# Reshaping a nanobody against a NifU N-terminal domain protein

The surface this nanobody covers takes in the target's N-terminal tail, the helix that follows it, a glycine-containing loop and a lysine-bearing helix from later in the chain. The target is a NIF system FeS cluster assembly NifU N-terminal domain-containing protein.

Target sequence: MAYEGYSEKMMDHFANPRNVGEIPDASGVGNVGNPVCGDIMRMYIKVDGDRIVDAKFKTFGCGAAIATSSMVTELVKGKTVDEALKISNHAVADALGGLPPKKLHCSVLAEQGLRSAIHDYQRKRKD

Starting nanobody: EVQLVESGGGLVKPGGSLRLSCAASGFIDRILLSAWFRQAPGKEREFVSAIDFDGDTEYADSVKGRFTISRDNAKNSLYLQMNSLRAEDTAVYYCAAFVLTRRGGRSYLFEVWGQGTLVTVSS

The predicted pose of the binder on its target:
């Protein structure tokens, strides 16, 4: 029954999201969203050495935001911080087997959340 | 077991209207995606319209502006309002859904199809 961007994988990540939650003592925390439209996301990363060893999120938004955040947190585990910064919204959508055009903005929010968390880590690390 | 049952098909003249219904029964935690497909004699099944978990709708180009998909989550029902019907809309119309069921702390996703309802548009 799949059609244009509603893949089984995307639906699985919506229904069974990975990495929902918080990371106590996270290395970086990112906050993104527009409170006016109600899409709010908080992304947590834990870094050991130069690699992201854990990633989690909380969102108060649409189902597509849940699926994209679930995927991006899976994609970044095991990657270096520099590698994770190169993950694009298109890469997240492709990993889900596509997204409907109307929902591409949710992959942008997931990317922005990840970048926000990494930038928070980098800022803290300079100390 | 989850079942989908279509109703509302029939014979209608060109320019007329019909409203199709699809009732879902069985244990359903959530319907993630609901859609209408159709199959005309001698042709492959084709997409007509869908409504997703966020309420976003999609339509095949051939039906835009004439057909409207809607749902009633309280009744687990899906509807297709068909206006300005044409001979080329003649087909068996199928309701389909991607359904979530939770049991024993696990989530199960599966695709369900109805048996179809015949729409004939003829003078």
């Amino acid at each position: 029954m799949a059609y244009e961007g509603y893949s089984e994988k995307m639906m699985d990540h919506f229904a069974n999201p990975r990495n929902v939650g918080e990371i106590p003592d996270a290395s970086g925390v990112g906050n993104v969203g527009n409170p006016v439209c109600g899409d709010i996301m908080r992304m947590y990363i834990k870094v050991d050495g130069d690699r992201i060893v854990d990633a989690k999120f909380k969102t108060f938004g649409c189902g597509a935001a849940i699926a994209t955040s679930s995927m991006v947190t899976e994609l970044v585990k095991g990657k270096t911080v520099d590698e994770a910064l190169k993950i694009s919204n298109h890469a997240v959508a492709d990993a889900l087997g596509g997204l409907p055009p109307k929902k591409l903005h949710c992959s942008v929010l997931a990317e922005q959340g990840l970048r926000s968390a990494i930038h928070d880590y980098q800022r803290k690390r300079k100390d | 077991e989850v079942q989908l049952v279509e109703s509302g098909g029939g014979l209608v003249k060109p320019g007329g209207s019909l409203r199709l219904s699809c009732a879902a029964s069985g244990f359903i935690d959530r319907i993630l995606l609901s859609a209408w497909f159709r199959q005309a004699p001698g042709k492959e099944r084709e997409f007509v319209s869908a409504i997703d978990f966020d309420g976003d709708t999609e339509y095949a180009d051939s039906v835009k502006g004439r057909f409207t998909i809607s749902r009633d989550n309280a009744k687990n029902s899906l509807y297709l309002q068909m206006n300005s019907l044409r001979a080329e809309d003649t087909a068996v119309y199928y309701c389909a859904a991607f359904v979530l069921t939770r049991r024993g702390g696990r989530s199960y996703l599966f695709e369900v199809w109805g048996q179809g309802t015949l729409v004939t548009v003829s003078s």

Every complex here is modeled, and every binding outcome is a prediction rather than a measurement. Numbering runs sequentially along each chain, not by an antibody scheme. Residues belong to the binder unless marked as the target's.

## CDR2 and its surroundings

Does predicted binding rise after F53D/T57W/E58Q?

Result: No, it falls. In the starting design, F53 rests against target M10, F14, G63 and K103, the T57 backbone hydrogen-bonds to target K102, and E58 forms a salt bridge with that lysine. The variant cannot be placed reliably. Putting a charge among greasy side chains and removing the acid at 58 could both hurt, but their effects are not separated.

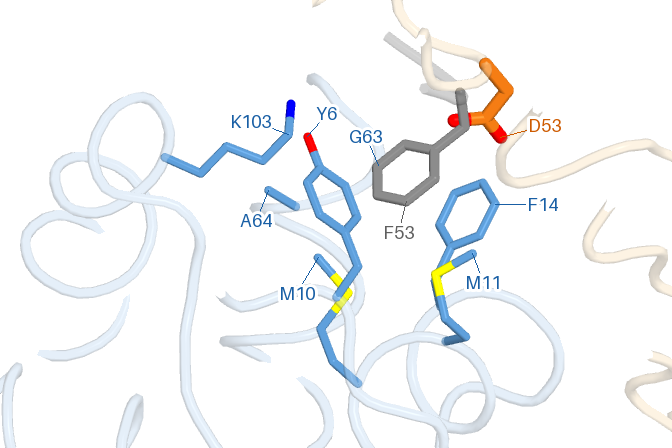
F53D near target M10, F14 and K103, overlaid on the earlier pose, with the old side chain gray, the new one orange and target residues blue. Only one of the repeated predictions is pictured each time, with dashes for its possible hydrogen bonds; some don't hold up in repeat predictions, and the text doesn't count them.

How does F53I/L109H rate as a change to predicted binding?

Result: Harmful, most likely. Isoleucine replaces the broad ring at 53 with a smaller, branched group, while histidine replaces a CDR3 leucine lying against target D12. No dependable pose emerges, and either substitution could be responsible.

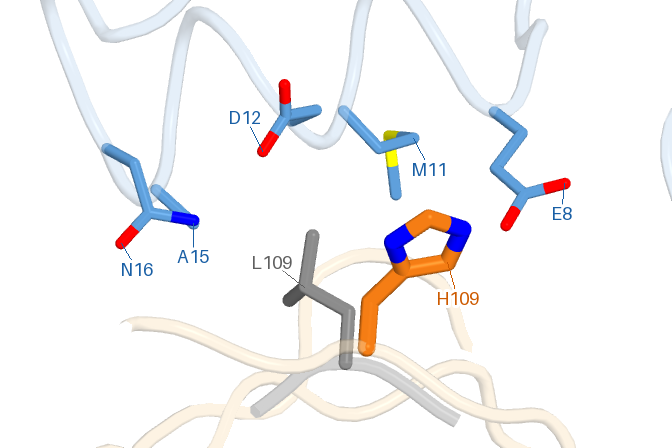
L109H on the earlier pose, near target M11, D12 and A15.

Would the F53M variant be expected to outcompete the starting design?

Result: No, plausibly it would lose. Methionine keeps the position hydrophobic, yet the binder's placement becomes uncertain. This lone substitution suggests that the site by target M10 and F14 prefers a flat, rigid ring to a flexible chain. The starting design stays.

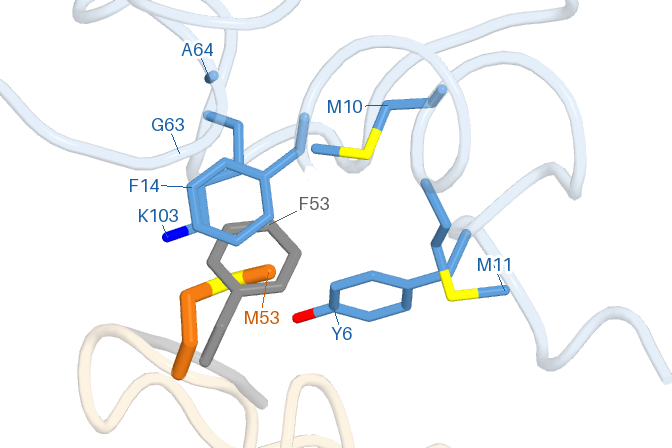
F53M among target M10, F14, G63 and K103.

Does T57E strengthen modeled binding?

Result: Yes, it does. The threonine's backbone hydrogen bond to target K102 gives way to only a glancing contact, so direct contacts do not explain the gain. Extra negative charge near target K102 and K103 may help at longer range. T57E is carried forward.

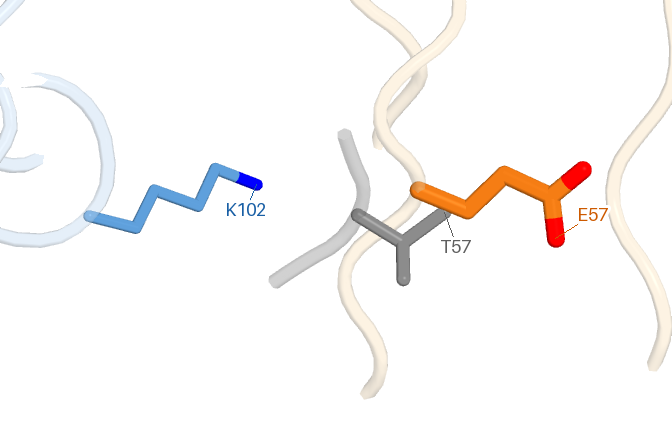
T57E beside target K102.

With E57 in place, does predicted binding rise after D54G/E58L?

Result: No, it falls sharply. D54 pairs with target K103, touches target C62 and hydrogen-bonds to the backbone of target G63, while E58 pairs with target K102. The variant's position is unresolved, but neither glycine nor leucine can form a salt bridge, which plausibly explains the loss.

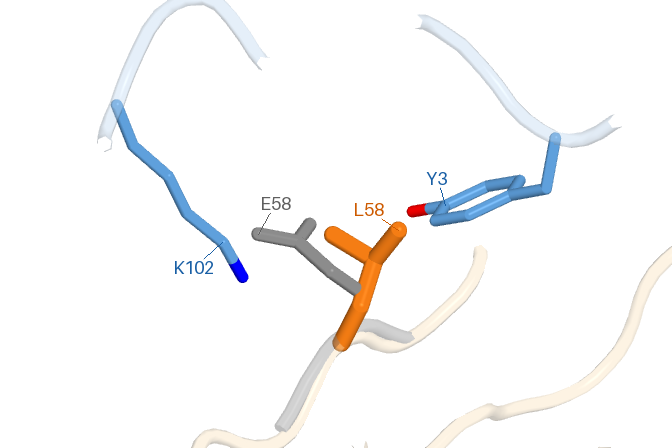
E58L on the earlier pose, with target Y3 and K102.

## Along the target's tail and first helix

How does A50V/F98L rate for predicted binding?

Result: Beneficial, most likely. A50 only grazes target Y3, whereas the larger valine sits against target Y6. In CDR3, L98 keeps the phenylalanine's contact with target M11 and drops the one with target E8.

Neighbors adjust too: A35 and F37 meet target Y3, and F47 moves from target Y3 to target E4, while R30 leaves target F14 and L33 leaves target M1. A better fit around the tail may be the reason, though neither substitution can take sole credit. Both are carried forward.

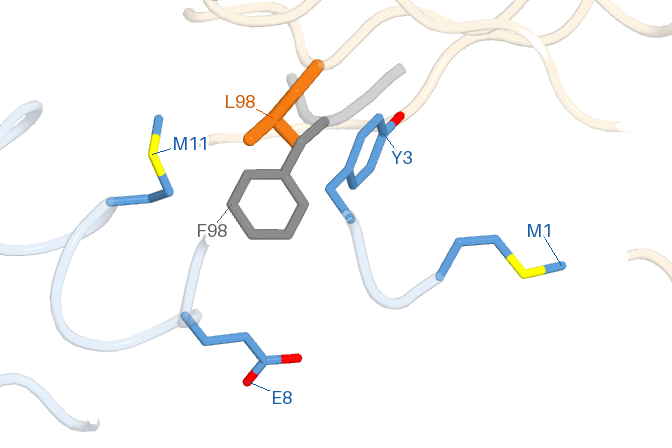
F98L near target M1, Y3, E8 and M11.

Would the L32I variant be expected to outcompete the best design so far?

Result: No, plausibly it would lose by a wide margin. In CDR1, L32 lies against target M11 and F14, but isoleucine reaches only the methionine. L98 also loses target M11, and S107 stops packing against target A15. Since the two side chains are isomers, shape is the likely cause: branching nearer the backbone seems to fit this helix face poorly.

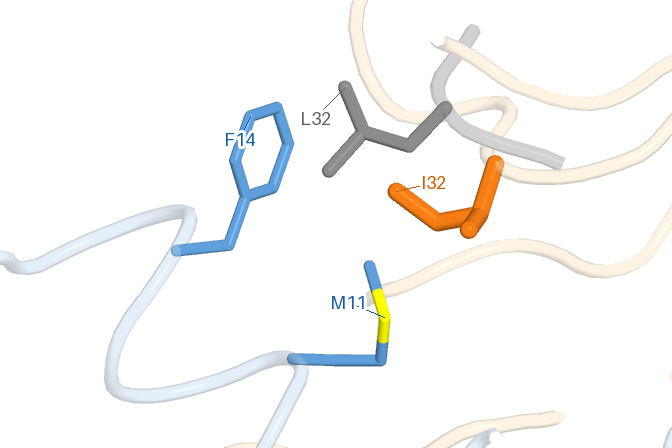
L32I beside target M11 and F14.

Does D52E/E111A strengthen modeled binding?

Result: No, binding gets much weaker. D52 hydrogen-bonds to target Y6 and pairs with target K103. E111 hydrogen-bonds to the backbone of target M1 and lies against target M1 and Y3. The variant lengthens the first acid and removes the second. Without a trustworthy pose, it is unclear which change costs more.

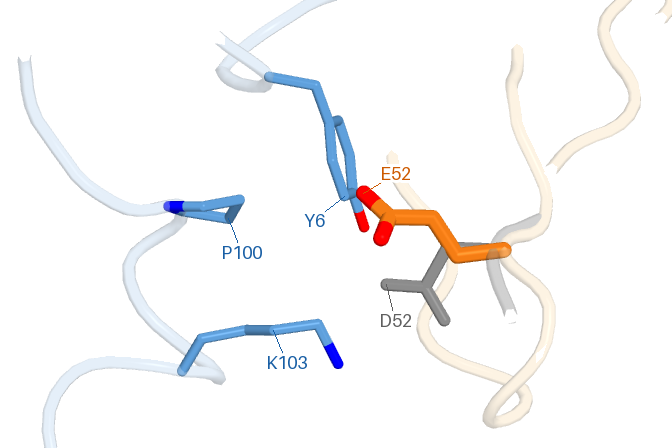
D52E on the earlier pose, near target Y6, P100 and K103.

## Across the CDR loops

Does predicted binding rise after D56E/S107I?

Result: No, it drops steeply. D56 touches target K102 and forms a salt bridge with target K103, while S107 hydrogen-bonds to the backbone of target A15 at the helix end. The new contacts are uncertain. Glutamate may misplace the charge, and isoleucine brings bulk with no hydrogen-bonding side chain to a polar spot.

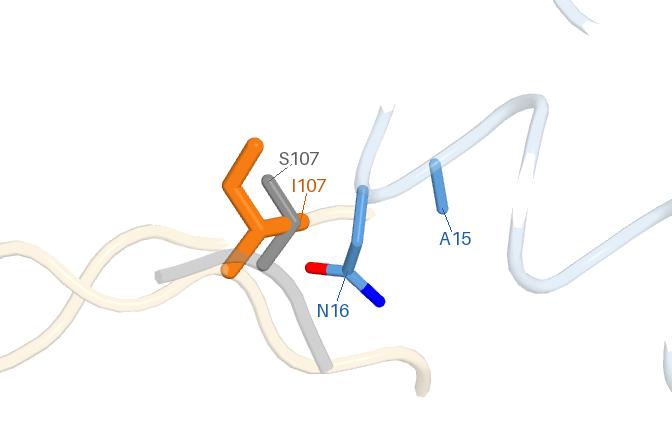
S107I beside target A15 and N16.

How does F53V/D56Y/E111L rate as a change to computed binding?

Result: Very harmful, most likely. The variant gives up the ring against target M11 and F14, the acid at 56 that pairs with target K103, and the glutamate bonded to the backbone of target M1. It finds no reliable placement. The loss fits the earlier results at 53, though all three substitutions may contribute.

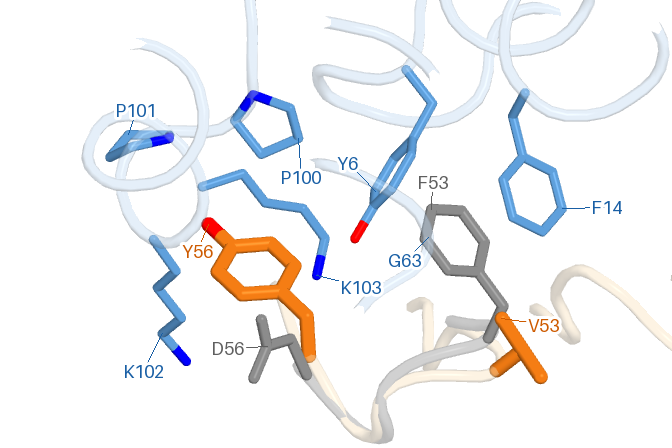
D56Y and F53V on the earlier pose, with target F14, G63, K102 and K103.

Would the L33Q variant be expected to outcompete the best design so far?

Result: No, plausibly it would lose heavily. L33 nestles among target Y3, Y6 and M11, and the variant yields no convincing complex. In this arrangement, a polar amide probably cannot replace leucine's hydrophobic packing.

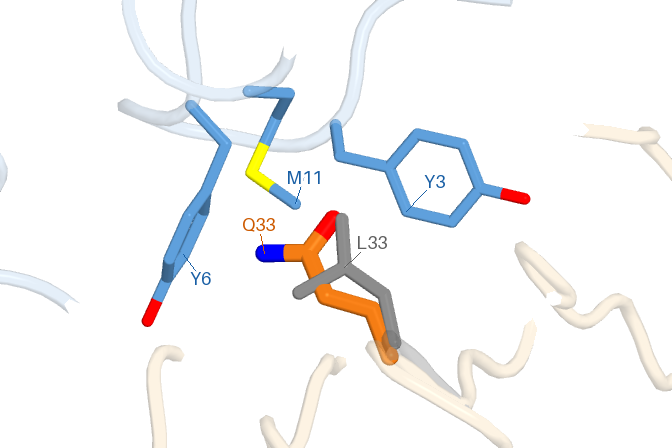
L33Q on the earlier pose, among target Y3, Y6 and M11.

Does D52E/A96I/L100F strengthen modeled binding?

Result: No, it weakens it greatly. Each side chain grows: the acid between target Y6 and K103, the alanine that brushes target Y3, and the leucine against target A15. Crowding is possible, but the variant's placement is too uncertain to show it.

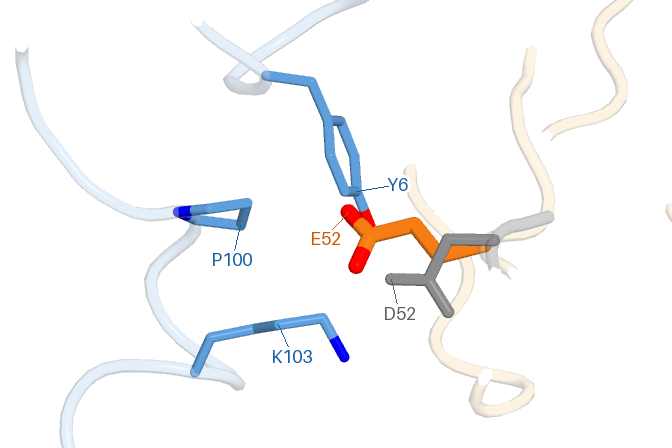
D52E overlaid on the earlier pose, beside target Y6 and K103.

Does predicted binding rise after L100P/S107N?

Result: Yes, it rises. Like serine, N107 hydrogen-bonds to the backbone of target A15 and, through its own backbone, to target N16. Both substituted positions stop packing against target A15, while D56 gains packing against target K103. These contacts do not clearly explain the improvement. Proline might stiffen CDR3 while asparagine preserves its polar attachment. The pair is carried forward, joining T57E and A50V/F98L.

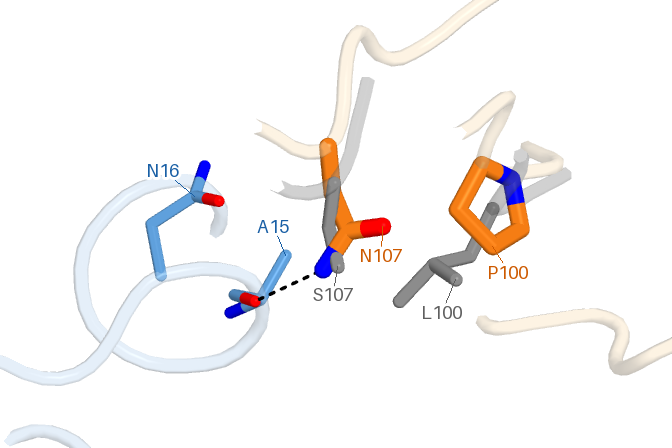
S107N and L100P near target A15 and N16.

## Around target Y6 and K103

How does V50A/D52E/V99R rate for predicted binding?

Result: Very harmful, most likely. The variant trims the valine touching target Y6, lengthens the acid bonded to that tyrosine, and adds a positive charge at 99, which has no lasting target contact. No clear binding mode appears, so the cause remains open.

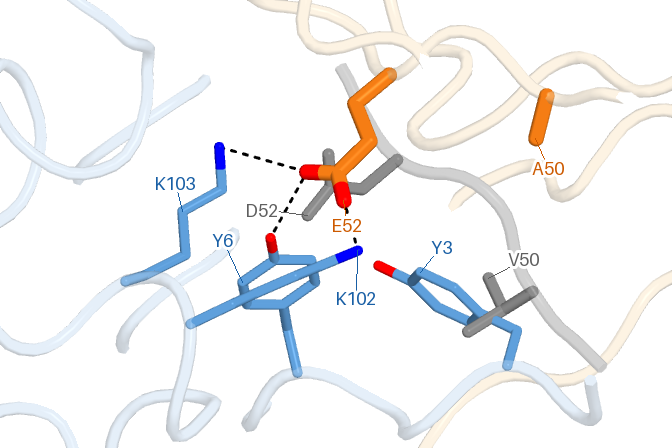
D52E and V50A near target Y3, Y6, K102 and K103.

Would the L33Q/D52E variant be expected to outcompete the best design so far?

Result: No, plausibly it would fall far behind. L33 and D52 both touch target Y6, and with both replaced the binder cannot be positioned with confidence. The longer acid is apparently not enough to make up for losing leucine's packing.

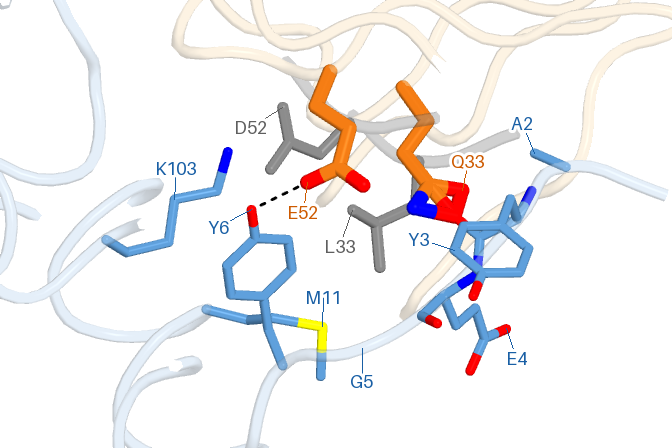
L33Q and D52E with target Y3, Y6, M11 and K103.

Does L33Q/D52E/F110D strengthen modeled binding?

Result: Yes, it does, and the binder shifts on the target. Q33 trades leucine's hydrophobic site for contact with target A2, including a hydrogen bond to its backbone. E52 no longer packs against target Y6, but keeps the hydrogen bond to it and the salt bridge with target K103. R30 now lies against target F14 and hydrogen-bonds to the backbones of target F14 and A15. Meanwhile, L32 and F53 release target M11, and F47 releases target E4.

Only F110D separates this variant from the previous one, so it makes the difference in this background. Yet neither residue at 110 steadily touches the target. The effect is presumably indirect, perhaps a change in CDR3 that permits a pose suited to Q33 and E52. All three substitutions are carried forward.

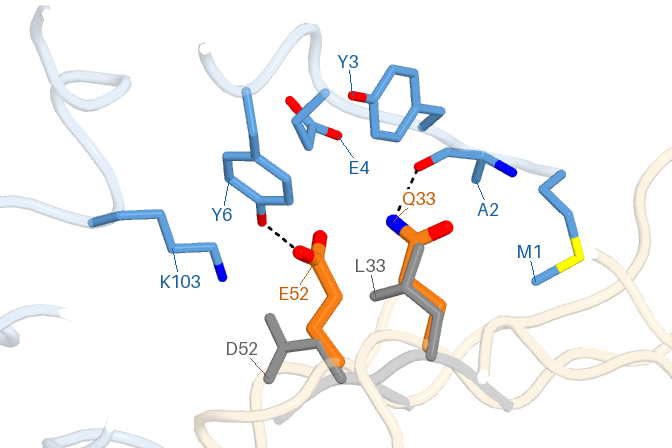
L33Q and D52E near target A2, Y6 and K103, with the old binder laid onto the new pose.

Does predicted binding rise after I31L/D56N/E58F?

Result: No, it falls a long way. I31 only skims target F14, but D56 and E58 form salt bridges with target K103 and K102, respectively. The variant has no well-defined pose. Neutralizing these acids is the likeliest explanation, though I31L may contribute.

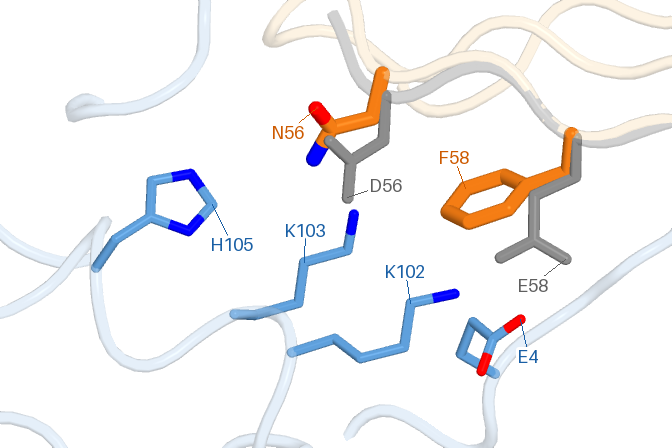
E58F and D56N on the earlier pose, near target E4, K102, K103 and H105.

How does E52D/L98Q/N107G rate as a change to computed binding?

Result: Very harmful, most likely. E52 links target Y6 and K103, L98 now touches target M1, and N107 holds target A15 and N16. The replacements cannot be located reliably. Aspartate served the earlier pose but may fall short in this one, glutamine is a more polar partner for methionine, and glycine may loosen CDR3.

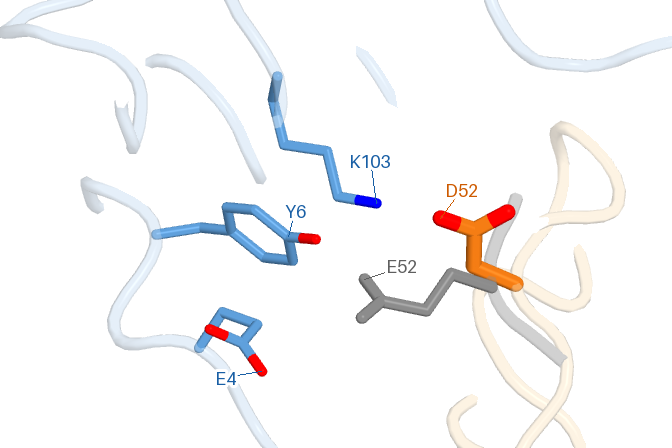
E52D on the earlier pose, near target E4, Y6 and K103.

## The whole interface

The best design overall carries L33Q/A50V/D52E/T57E/F98L/L100P/S107N/F110D. It is predicted to bind far better than the starting nanobody, and its interface is modeled with confidence.

Final nanobody: EVQLVESGGGLVKPGGSLRLSCAASGFIDRILQSAWFRQAPGKEREFVSVIEFDGDEEYADSVKGRFTISRDNAKNSLYLQMNSLRAEDTAVYYCAALVPTRRGGRNYLDEVWGQGTLVTVSS

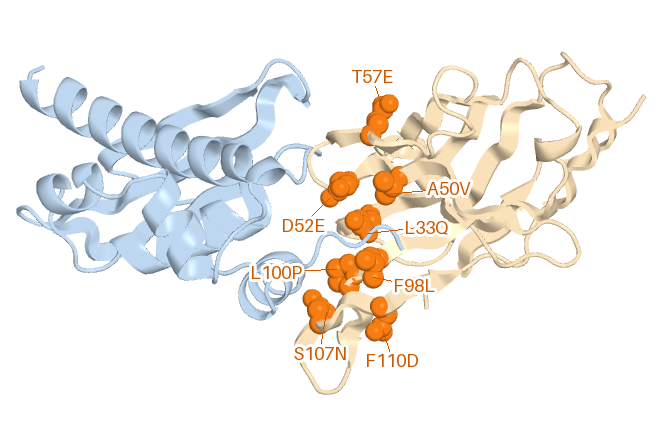
The final complex, with the target pale blue, the binder pale orange and side chains that differ from the start as orange spheres.

What does this target want from a binder?

Around target F14, the predictions favor hydrophobic side chains of particular shapes. Phenylalanine at 53 fills a site lined by target Y6, M10, F14, A64, K103 and C106, and leucine at 32 covers target Y6 and F14. Even the conservative F53M and L32I are disfavored.

Facing target K102 and K103, they favor an acidic CDR2, with salt bridges from 52, 54, 56 and 58 and a further glutamate at 57. Every variant that removes one of these acids fares worse, although each contains several substitutions.

At the edges, they favor hydrogen bonds to the target's backbone, as R30 and N107 supply at the helix end, and nonpolar packing against target M1 from A35, F37 and L98. Serine or asparagine at 107 looks safer than isoleucine or glycine.

The preferences at 33 and 52 depend on context: leucine and aspartate suit the earlier pose, while glutamine and glutamate come out ahead only together with D110. The predictions favor keeping those three as a set, and avoiding Q33 or E52 without the rest.